# Nanobody design against a Fis family transcriptional regulator from Chloroflexineae

Target sequence, possibly a single domain of the protein: MPVTLAEVQQLAEQLTPAEQAQLIAHLARRLAETTLIEFPPIPGYSTEDVRSLAREALAVKLYAQGSVSAGWAAQTLGISRRAFLDLLGAYRVPEFDDQIDVAAEARHE

Starting nanobody (VHH), numbered sequentially like the target: QVQLVESGGGSVQAGGSLRLSCAASGRTDDLRIMAWFRQAPGKERENVAVISLSSGSTYYAESVKGRFTISRDNAKNTVYLQMNSLKPEDTAVYYCAAALSLLGLFGDPEDYNYWGQGTQVTVSS

Folding the sequences together gives this model.
Amino acid sequence: MPVTLAEVQQLAEQLTPAEQAQLIAHLARRLAETTLIEFPPIPGYSTEDVRSLAREALAVKLYAQGSVSAGWAAQTLGISRRAFLDLLGAYRVPEFDDQIDVAAEARHE
Amino acid sequence: QVQLVESGGGSVQAGGSLRLSCAASGRTDDLRIMAWFRQAPGKERENVAVISLSSGSTYYAESVKGRFTISRDNAKNTVYLQMNSLKPEDTAVYYCAAALSLLGLFGDPEDYNYWGQGTQVTVSS
């Protein structure tokens, strides 16, 4: 990672108070668009694996209930669309048929 | 489309060692988990060891802790199982497996997408 927290803190201290307030407001808006989930350490499992599994399971659930596309889920998880669709079997979630554009069909009917 | 090829099986006296290898080829970039399973005659296939390809963390069945070590060569997509202090009860067909889902961390065979054909390990008393 090219940027550290310490570097950012040093630069932020050089801003005027008004600029600091604008930066705080900007970051707060960005975080409000991000869901943060805390999970206690689970004995016998690395925290990295637990976080990654939690993100995977949530993306699959959202896909399964129709809240997100396979493309969105795959991008969120940092994997290919094909890999996301192939992992659904472990969750016993069927693929949706991406060859049919339901919105396009509704507009033409 | 991942192929897994095991090697290194064979016969050994109790107390001996063997090293199994599993080479993964094909579309390996999306694999998250690789593991070793074994199946003795008349028994269900059971997980032996798991490695997370993202974190490098390793996980072991209680019956093999301290004796077996799973490891990998990131550059070649090859996973190894070093088996030391072998016992007759370790006699089984050993399978390499790979999963696209992190559910594979829990060692359930149903969560694994790809399987090798297996290699026999025989430990005589």

All structures here are computed, so every effect on binding is a prediction and not a measurement.

## 1. L102F

L102F, in the binder's CDR3, is expected to enhance affinity, and this variant becomes the current lead. Like the leucine, Phe102 rests against the target's helical Ser52, Leu53 and Glu56 and hydrogen bonds to Glu56 through its backbone. Elsewhere, binder Arg32 gains a hydrogen bond to the backbone of target Gly78, and binder Leu100 reaches target Ala83. Since position 102 keeps the same partners, the benefit may come from a subtly better fit or from these neighboring adjustments.

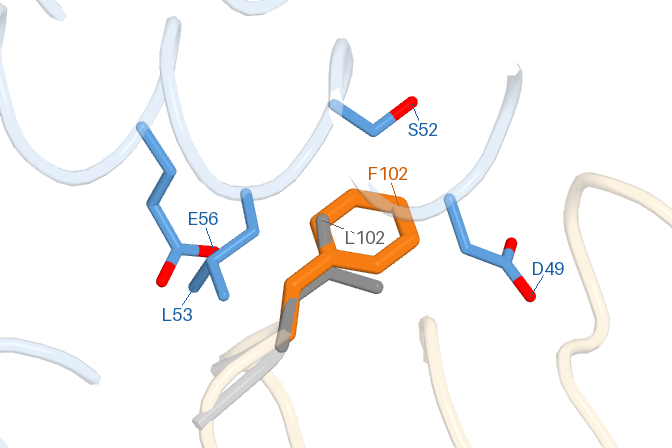
L102F with the old side chain in gray, the new one in orange, and target Asp49, Ser52, Leu53 and Glu56 in blue. Here and below, any dashes link polar atoms that lie close in one sampled model; the text counts only contacts that most of the models share.

## 2. S55T

S55T in CDR2 leaves predicted affinity about level, so the lead keeps serine. Threonine preserves the contact with target Glu48 and the hydrogen bond to Asp49, and also packs against Asp49. However, binder Arg32 and Ser57 lose their hydrogen bonds to target Gly78 and Ser46, respectively, which may offset the extra packing.

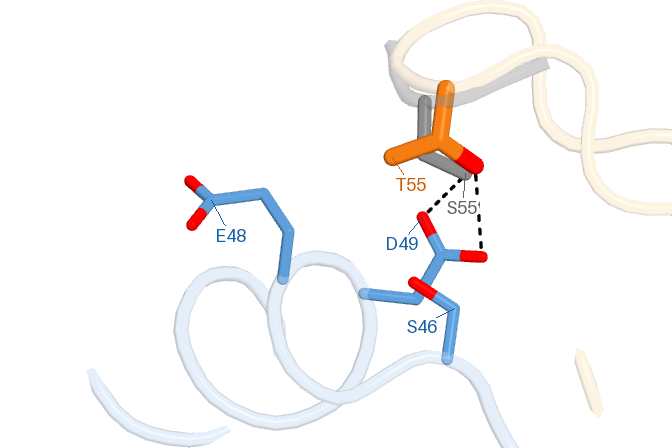
S55T beside target Ser46, Glu48 and Asp49.

## 3. D111H

The CDR3 substitution D111H brings a predicted gain and joins L102F in the current lead. Aspartate and histidine both lie against target Ala90, so the contacts alone do not explain the difference. A mostly neutral ring may suit alanine's methyl group better than a carboxylate does, particularly one helical turn from the target's acidic Asp86.

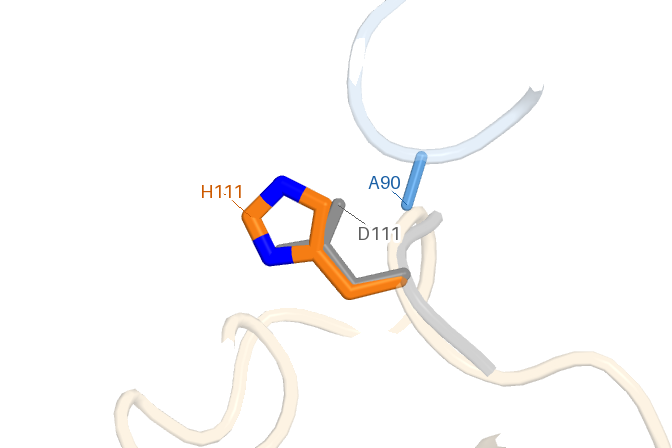
D111H next to target Ala90.

## 4. S52I

No real change in affinity is expected from S52I in CDR2, and it is not adopted. Binder Ser52 hydrogen bonds to target Asp49, whereas isoleucine only packs against it. The neighbors adjust: binder Ser57 moves its hydrogen bond from target Ser46 to Asp49, binder Tyr59 packs against Asp49, and binder Leu105 shifts from Asp49 to target Tyr45. The original hydrogen bond appears to be replaceable.

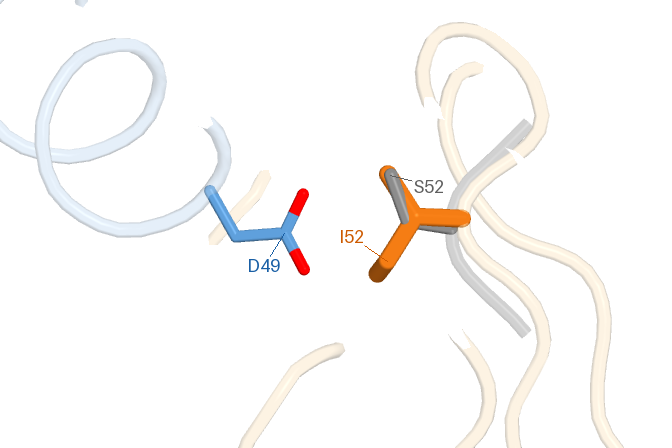
S52I facing target Asp49.

## 5. F102R

F102R gives a large predicted loss, and the lead retains Phe102. The variant cannot be placed on the target with confidence. Although arginine could in principle pair with target Glu56, its charged group is probably a poor replacement for a ring that covers the nonpolar Leu53.

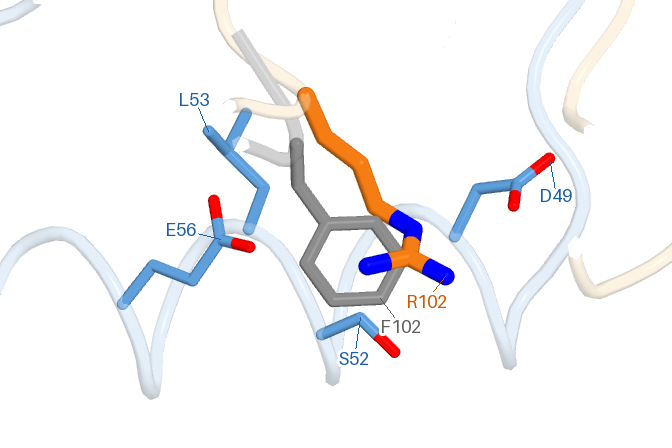
F102R with target Asp49, Ser52, Leu53 and Glu56.

## 6. S101K

S101K in CDR3 is expected to reduce affinity sharply and is set aside. The lead's Ser101 hydrogen bonds to target Glu56, but with lysine no reliable complex emerges. A complementary charge is evidently not enough, perhaps because the long side chain has no room where the serine fits.

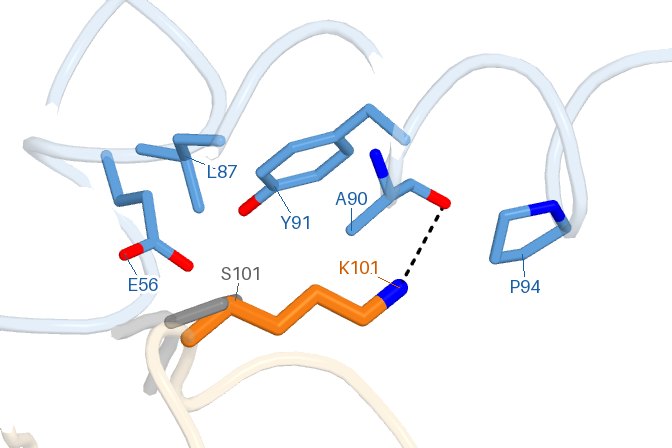
S101K among target Glu56, Leu87, Ala90, Tyr91 and Pro94.

## 7. F102G

A large predicted loss follows F102G, so Phe102 stays. The modeled binding mode becomes uncertain. Glycine has no side chain to lay against target Ser52, Leu53 and Glu56, and its flexibility may also loosen the backbone that hydrogen bonds to Glu56.

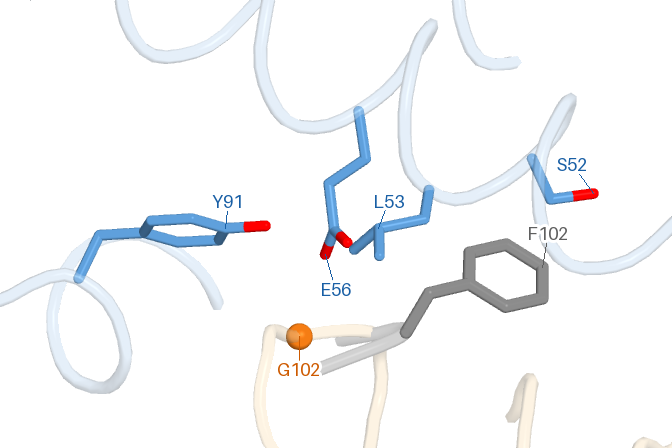
F102G near target Ser52, Leu53, Glu56 and Tyr91.

## 8. F106L

F106L, also in CDR3, is expected to reduce affinity greatly and is not carried forward. In the lead, Phe106 spans the target's loop residue Tyr45 and helical Leu53, while the leucine variant finds no convincing placement. Leucine is still hydrophobic, which suggests that this site depends on the ring's reach or flat shape.

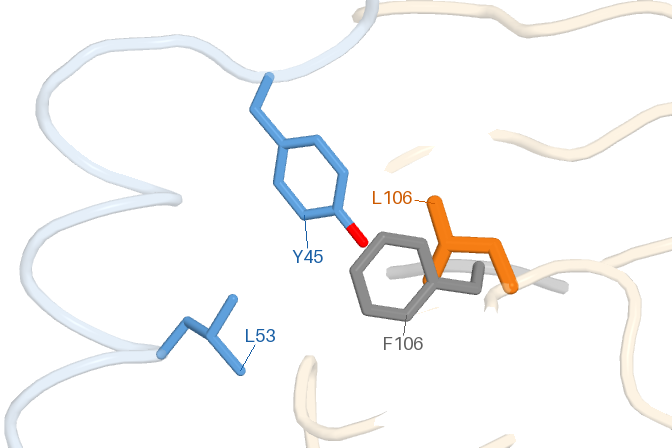
F106L alongside target Tyr45 and Leu53.

## 9. E110Q

Predicted affinity holds steady with E110Q in CDR3, and the lead is unchanged. Binder Glu110 forms a salt bridge with Arg92 in a target loop, which the neutral glutamine only grazes. The bridge seems to contribute little, as is common for ion pairs that compete with water.

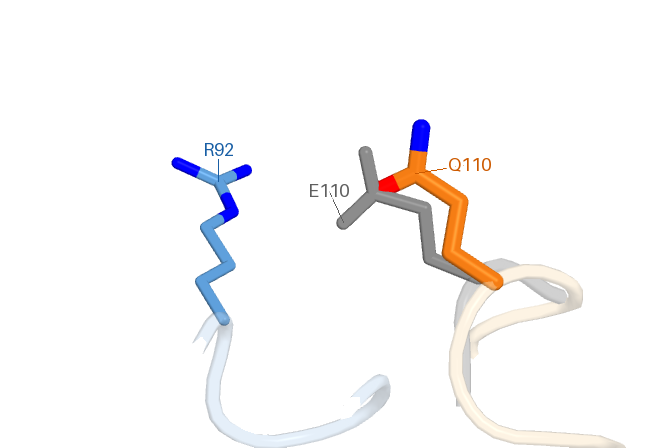
E110Q opposite target Arg92.

## 10. S52Y

With S52Y the predicted loss is large, and the binder keeps Ser52. Tyrosine trades the hydrogen bond to target Asp49 for packing, and binder Ser57 and Leu105 switch partners as they do with isoleucine. In addition, binder Ser55 loses touch with target Glu48, while binder Arg32 gains a hydrogen bond to the backbone of target Leu77. Because isoleucine gives up the same Asp49 bond without penalty, a likelier cause is that the bulky ring disturbs the seating of CDR2.

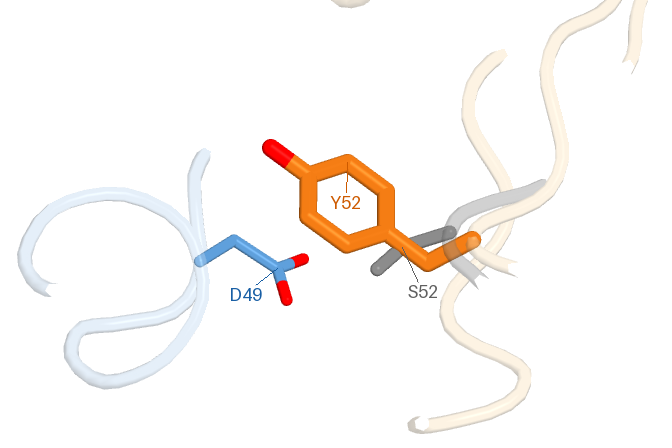
S52Y facing target Asp49.

## 11. L100I

L100I in CDR3 is expected to reduce affinity substantially, so Leu100 remains. Leucine lies against the target's helical Asp86 and Leu87, but isoleucine retains only Asp86. Binder Arg27 also approaches the like-charged target Arg82, and binder Tyr59 gains a hydrogen bond to target Ser46. Moving the side-chain branch closer to the backbone probably costs a valuable hydrophobic contact with Leu87.

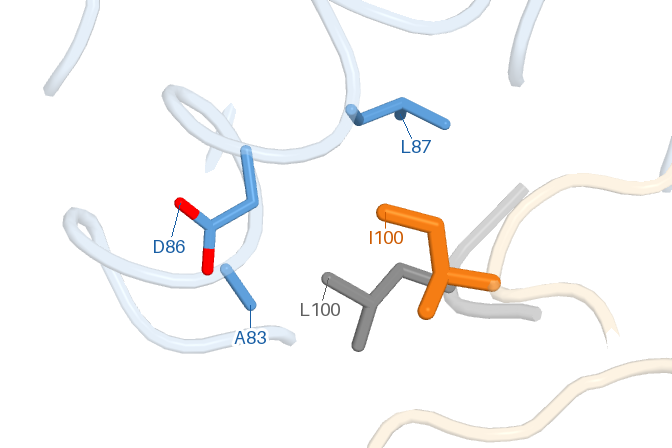
L100I with target Ala83, Asp86 and Leu87.

## 12. S52V

S52V produces neither a predicted gain nor a loss, and the current lead stands. Valine packs against target Asp49 in place of the serine's hydrogen bond. Binder Ser57 picks up a hydrogen bond to Asp49, and binder Leu105 contacts target Tyr45. Together with isoleucine, this suggests that compact, beta-branched side chains fit here.

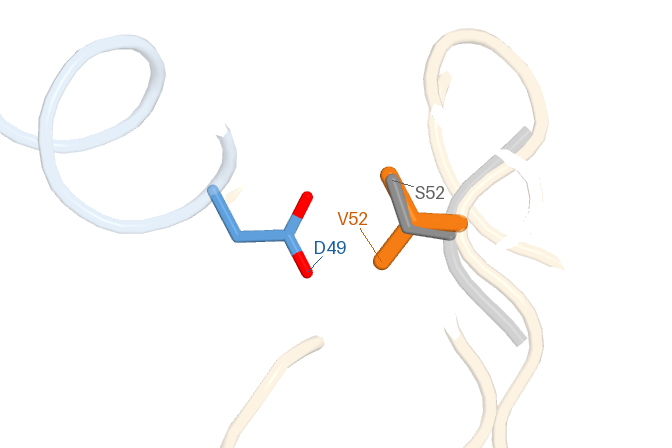
S52V against target Asp49.

## 13. S54H

The CDR2 substitution S54H is expected to leave affinity much the same and is not kept. Binder Ser54 hardly reaches target Glu48 and Ser52, whereas histidine packs against the former and hydrogen bonds to the latter. These new contacts may do little more than repay the cost of displacing water from a polar surface.

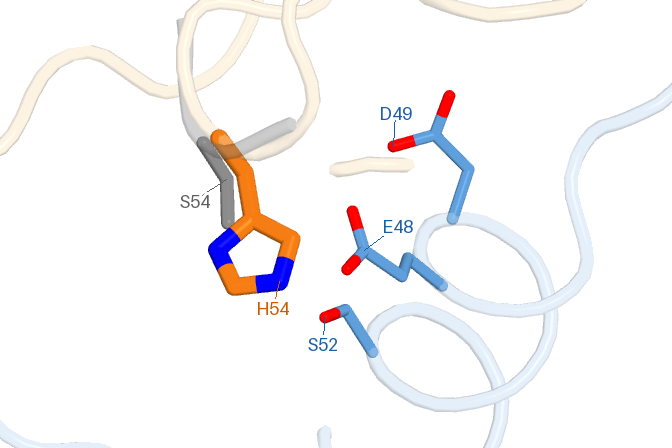
S54H beside target Glu48, Asp49 and Ser52.

## 14. S52N

S52N carries a large predicted loss, leaving the lead as it is. Asparagine could in principle replace the serine's hydrogen bond to target Asp49, yet the modeled complex is unreliable. Size alone cannot be the cause, since isoleucine is tolerated. The planar amide may have the wrong shape or leave polar atoms without partners.

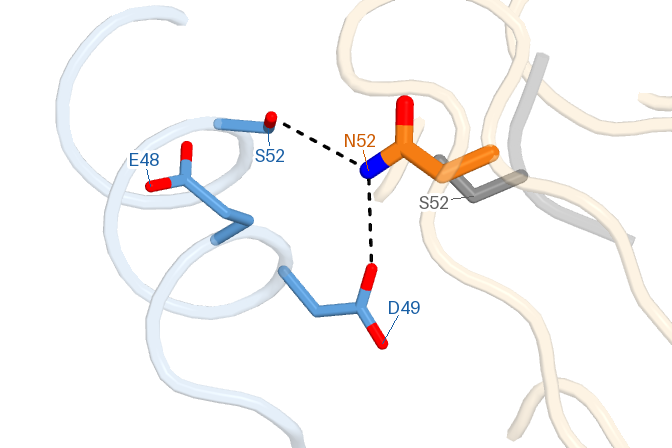
Binder S52N near target Glu48, Asp49 and Ser52.

## 15. S101E

S101E is expected to reduce affinity steeply and is dropped. No dependable binding geometry is found. Glutamate would put a negative charge where the serine hydrogen bonds to target Glu56, but lysine is also poorly tolerated. The shared problem is probably a long, charged side chain in a confined, partly hydrophobic space.

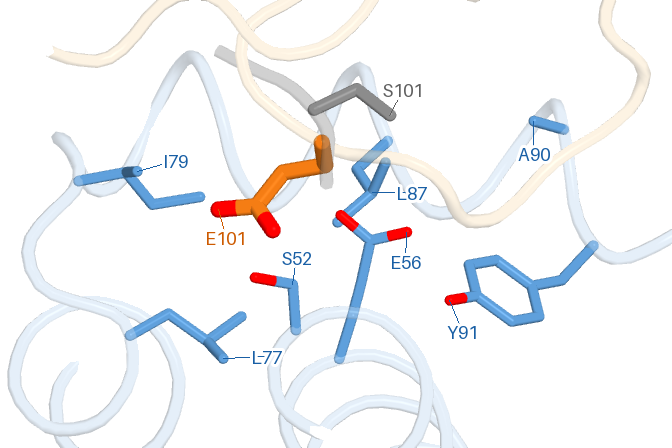
S101E among target Ser52, Glu56, Leu77, Ile79, Leu87, Ala90 and Tyr91.

## 16. S57E

For S57E in CDR2, the prediction is essentially no change, so the lead keeps Ser57. The serine's hydrogen bond to Ser46 in a target loop gives way to simple packing. This bond also disappears at no net cost with S55T and S52I, suggesting that it is dispensable.

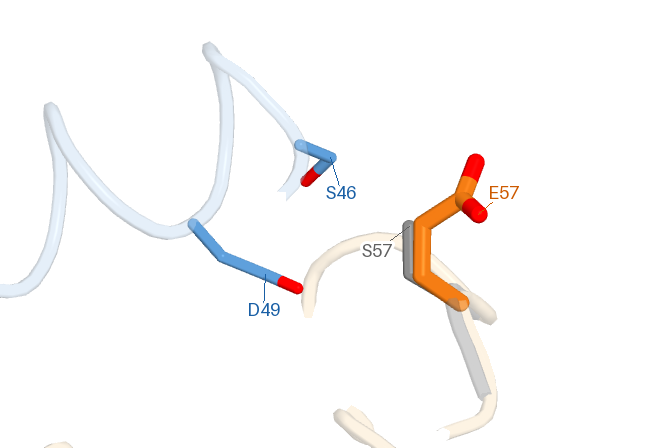
S57E by target Ser46 and Asp49.

## 17. F102Y

F102Y roughly matches the current lead in predicted affinity and does not replace it. Tyrosine preserves both the packing against target Ser52, Leu53 and Glu56 and the backbone hydrogen bond to Glu56. Its hydroxyl appears to be accommodated without finding a partner on the target.

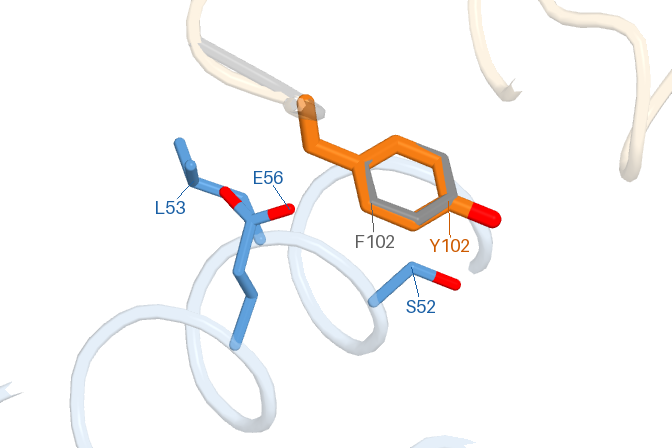
F102Y over target Ser52, Leu53 and Glu56.

## 18. L100K

L100K results in a large predicted loss, and the lead retains leucine. Lysine forms a salt bridge with target Asp86 but gives up the packing against Asp86 and Leu87, while binder Leu105 gains contact with target Tyr45. Both lysine and isoleucine lose Leu87, which points to that hydrophobic contact as something a new ion pair cannot make up for.

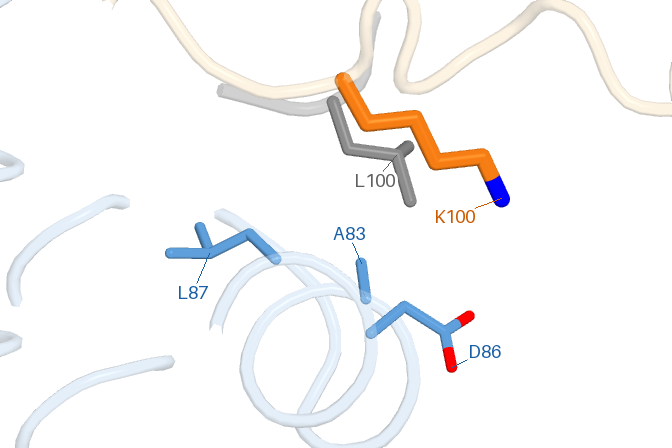
L100K with target Ala83, Asp86 and Leu87.

## 19. F102I

Affinity is expected to stay about the same with F102I, so Phe102 is kept. Isoleucine maintains the packing against target Ser52, Leu53 and Glu56 and the backbone hydrogen bond, although neighboring binder Leu103 loses contact with Leu53. An aromatic ring therefore seems optional. The contacts do not reveal why isoleucine keeps pace with phenylalanine when the original leucine falls short.

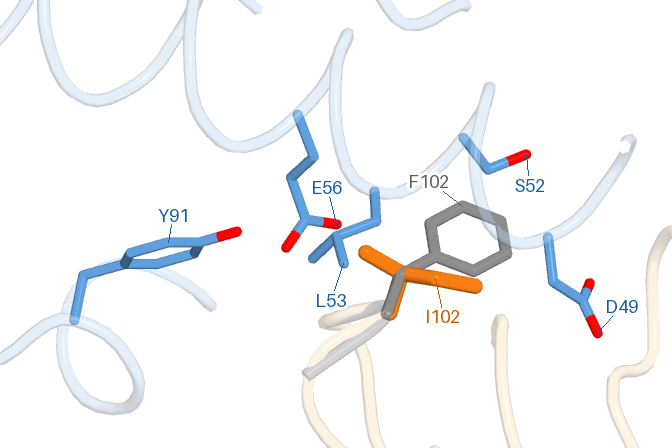
F102I with target Asp49, Ser52, Leu53, Glu56 and Tyr91.

## Final design

The best design combines L102F and D111H. It shows a large predicted gain over the starting nanobody, with moderate confidence in the modeled interface.

Final sequence: QVQLVESGGGSVQAGGSLRLSCAASGRTDDLRIMAWFRQAPGKERENVAVISLSSGSTYYAESVKGRFTISRDNAKNTVYLQMNSLKPEDTAVYYCAAALSFLGLFGDPEHYNYWGQGTQVTVSS

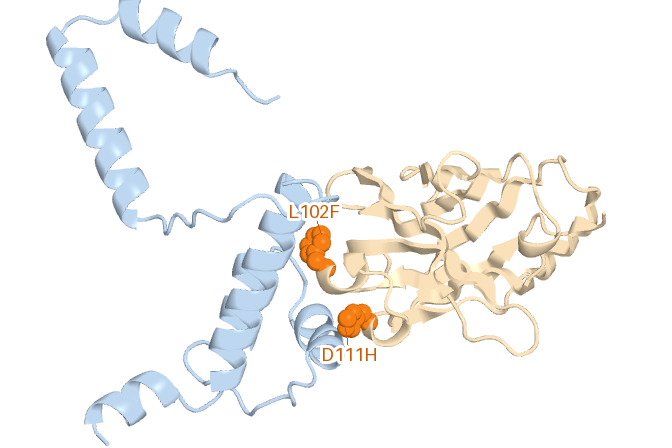
The final complex, with the target in pale blue, the binder in pale orange, and the substituted side chains Phe102 and His111 as orange spheres.

## What this target wants from a binder

The predictions favor a largely hydrophobic CDR3 fitted closely to the target's helices. Binder position 100 prefers leucine, reaching target Leu87, and position 101 a small serine that hydrogen bonds to target Glu56. Position 102 needs a substantial uncharged side chain over target Leu53, with phenylalanine, tyrosine and isoleucine comparable. Position 106 favors phenylalanine across target Tyr45 and Leu53, and position 111 favors histidine over aspartate beside target Ala90.

CDR2 supplies a more forgiving polar network around target Asp49. Binder position 52 accepts serine, valine or isoleucine, while the substitutions tried at 54, 55 and 57 make little predicted difference, as does removing the salt bridge from CDR3 Glu110. Binder Asp30, Arg32, Tyr59, Leu103 and Leu105 also contact the target, but their preferences remain untested.

The predictions argue against long, charged side chains at binder positions 100 to 102, even with an acidic target residue nearby. They also disfavor glycine at 102, tyrosine or asparagine at 52, and the seemingly conservative L100I and F106L. On this surface, side-chain shape appears to matter more than an added hydrogen bond or salt bridge.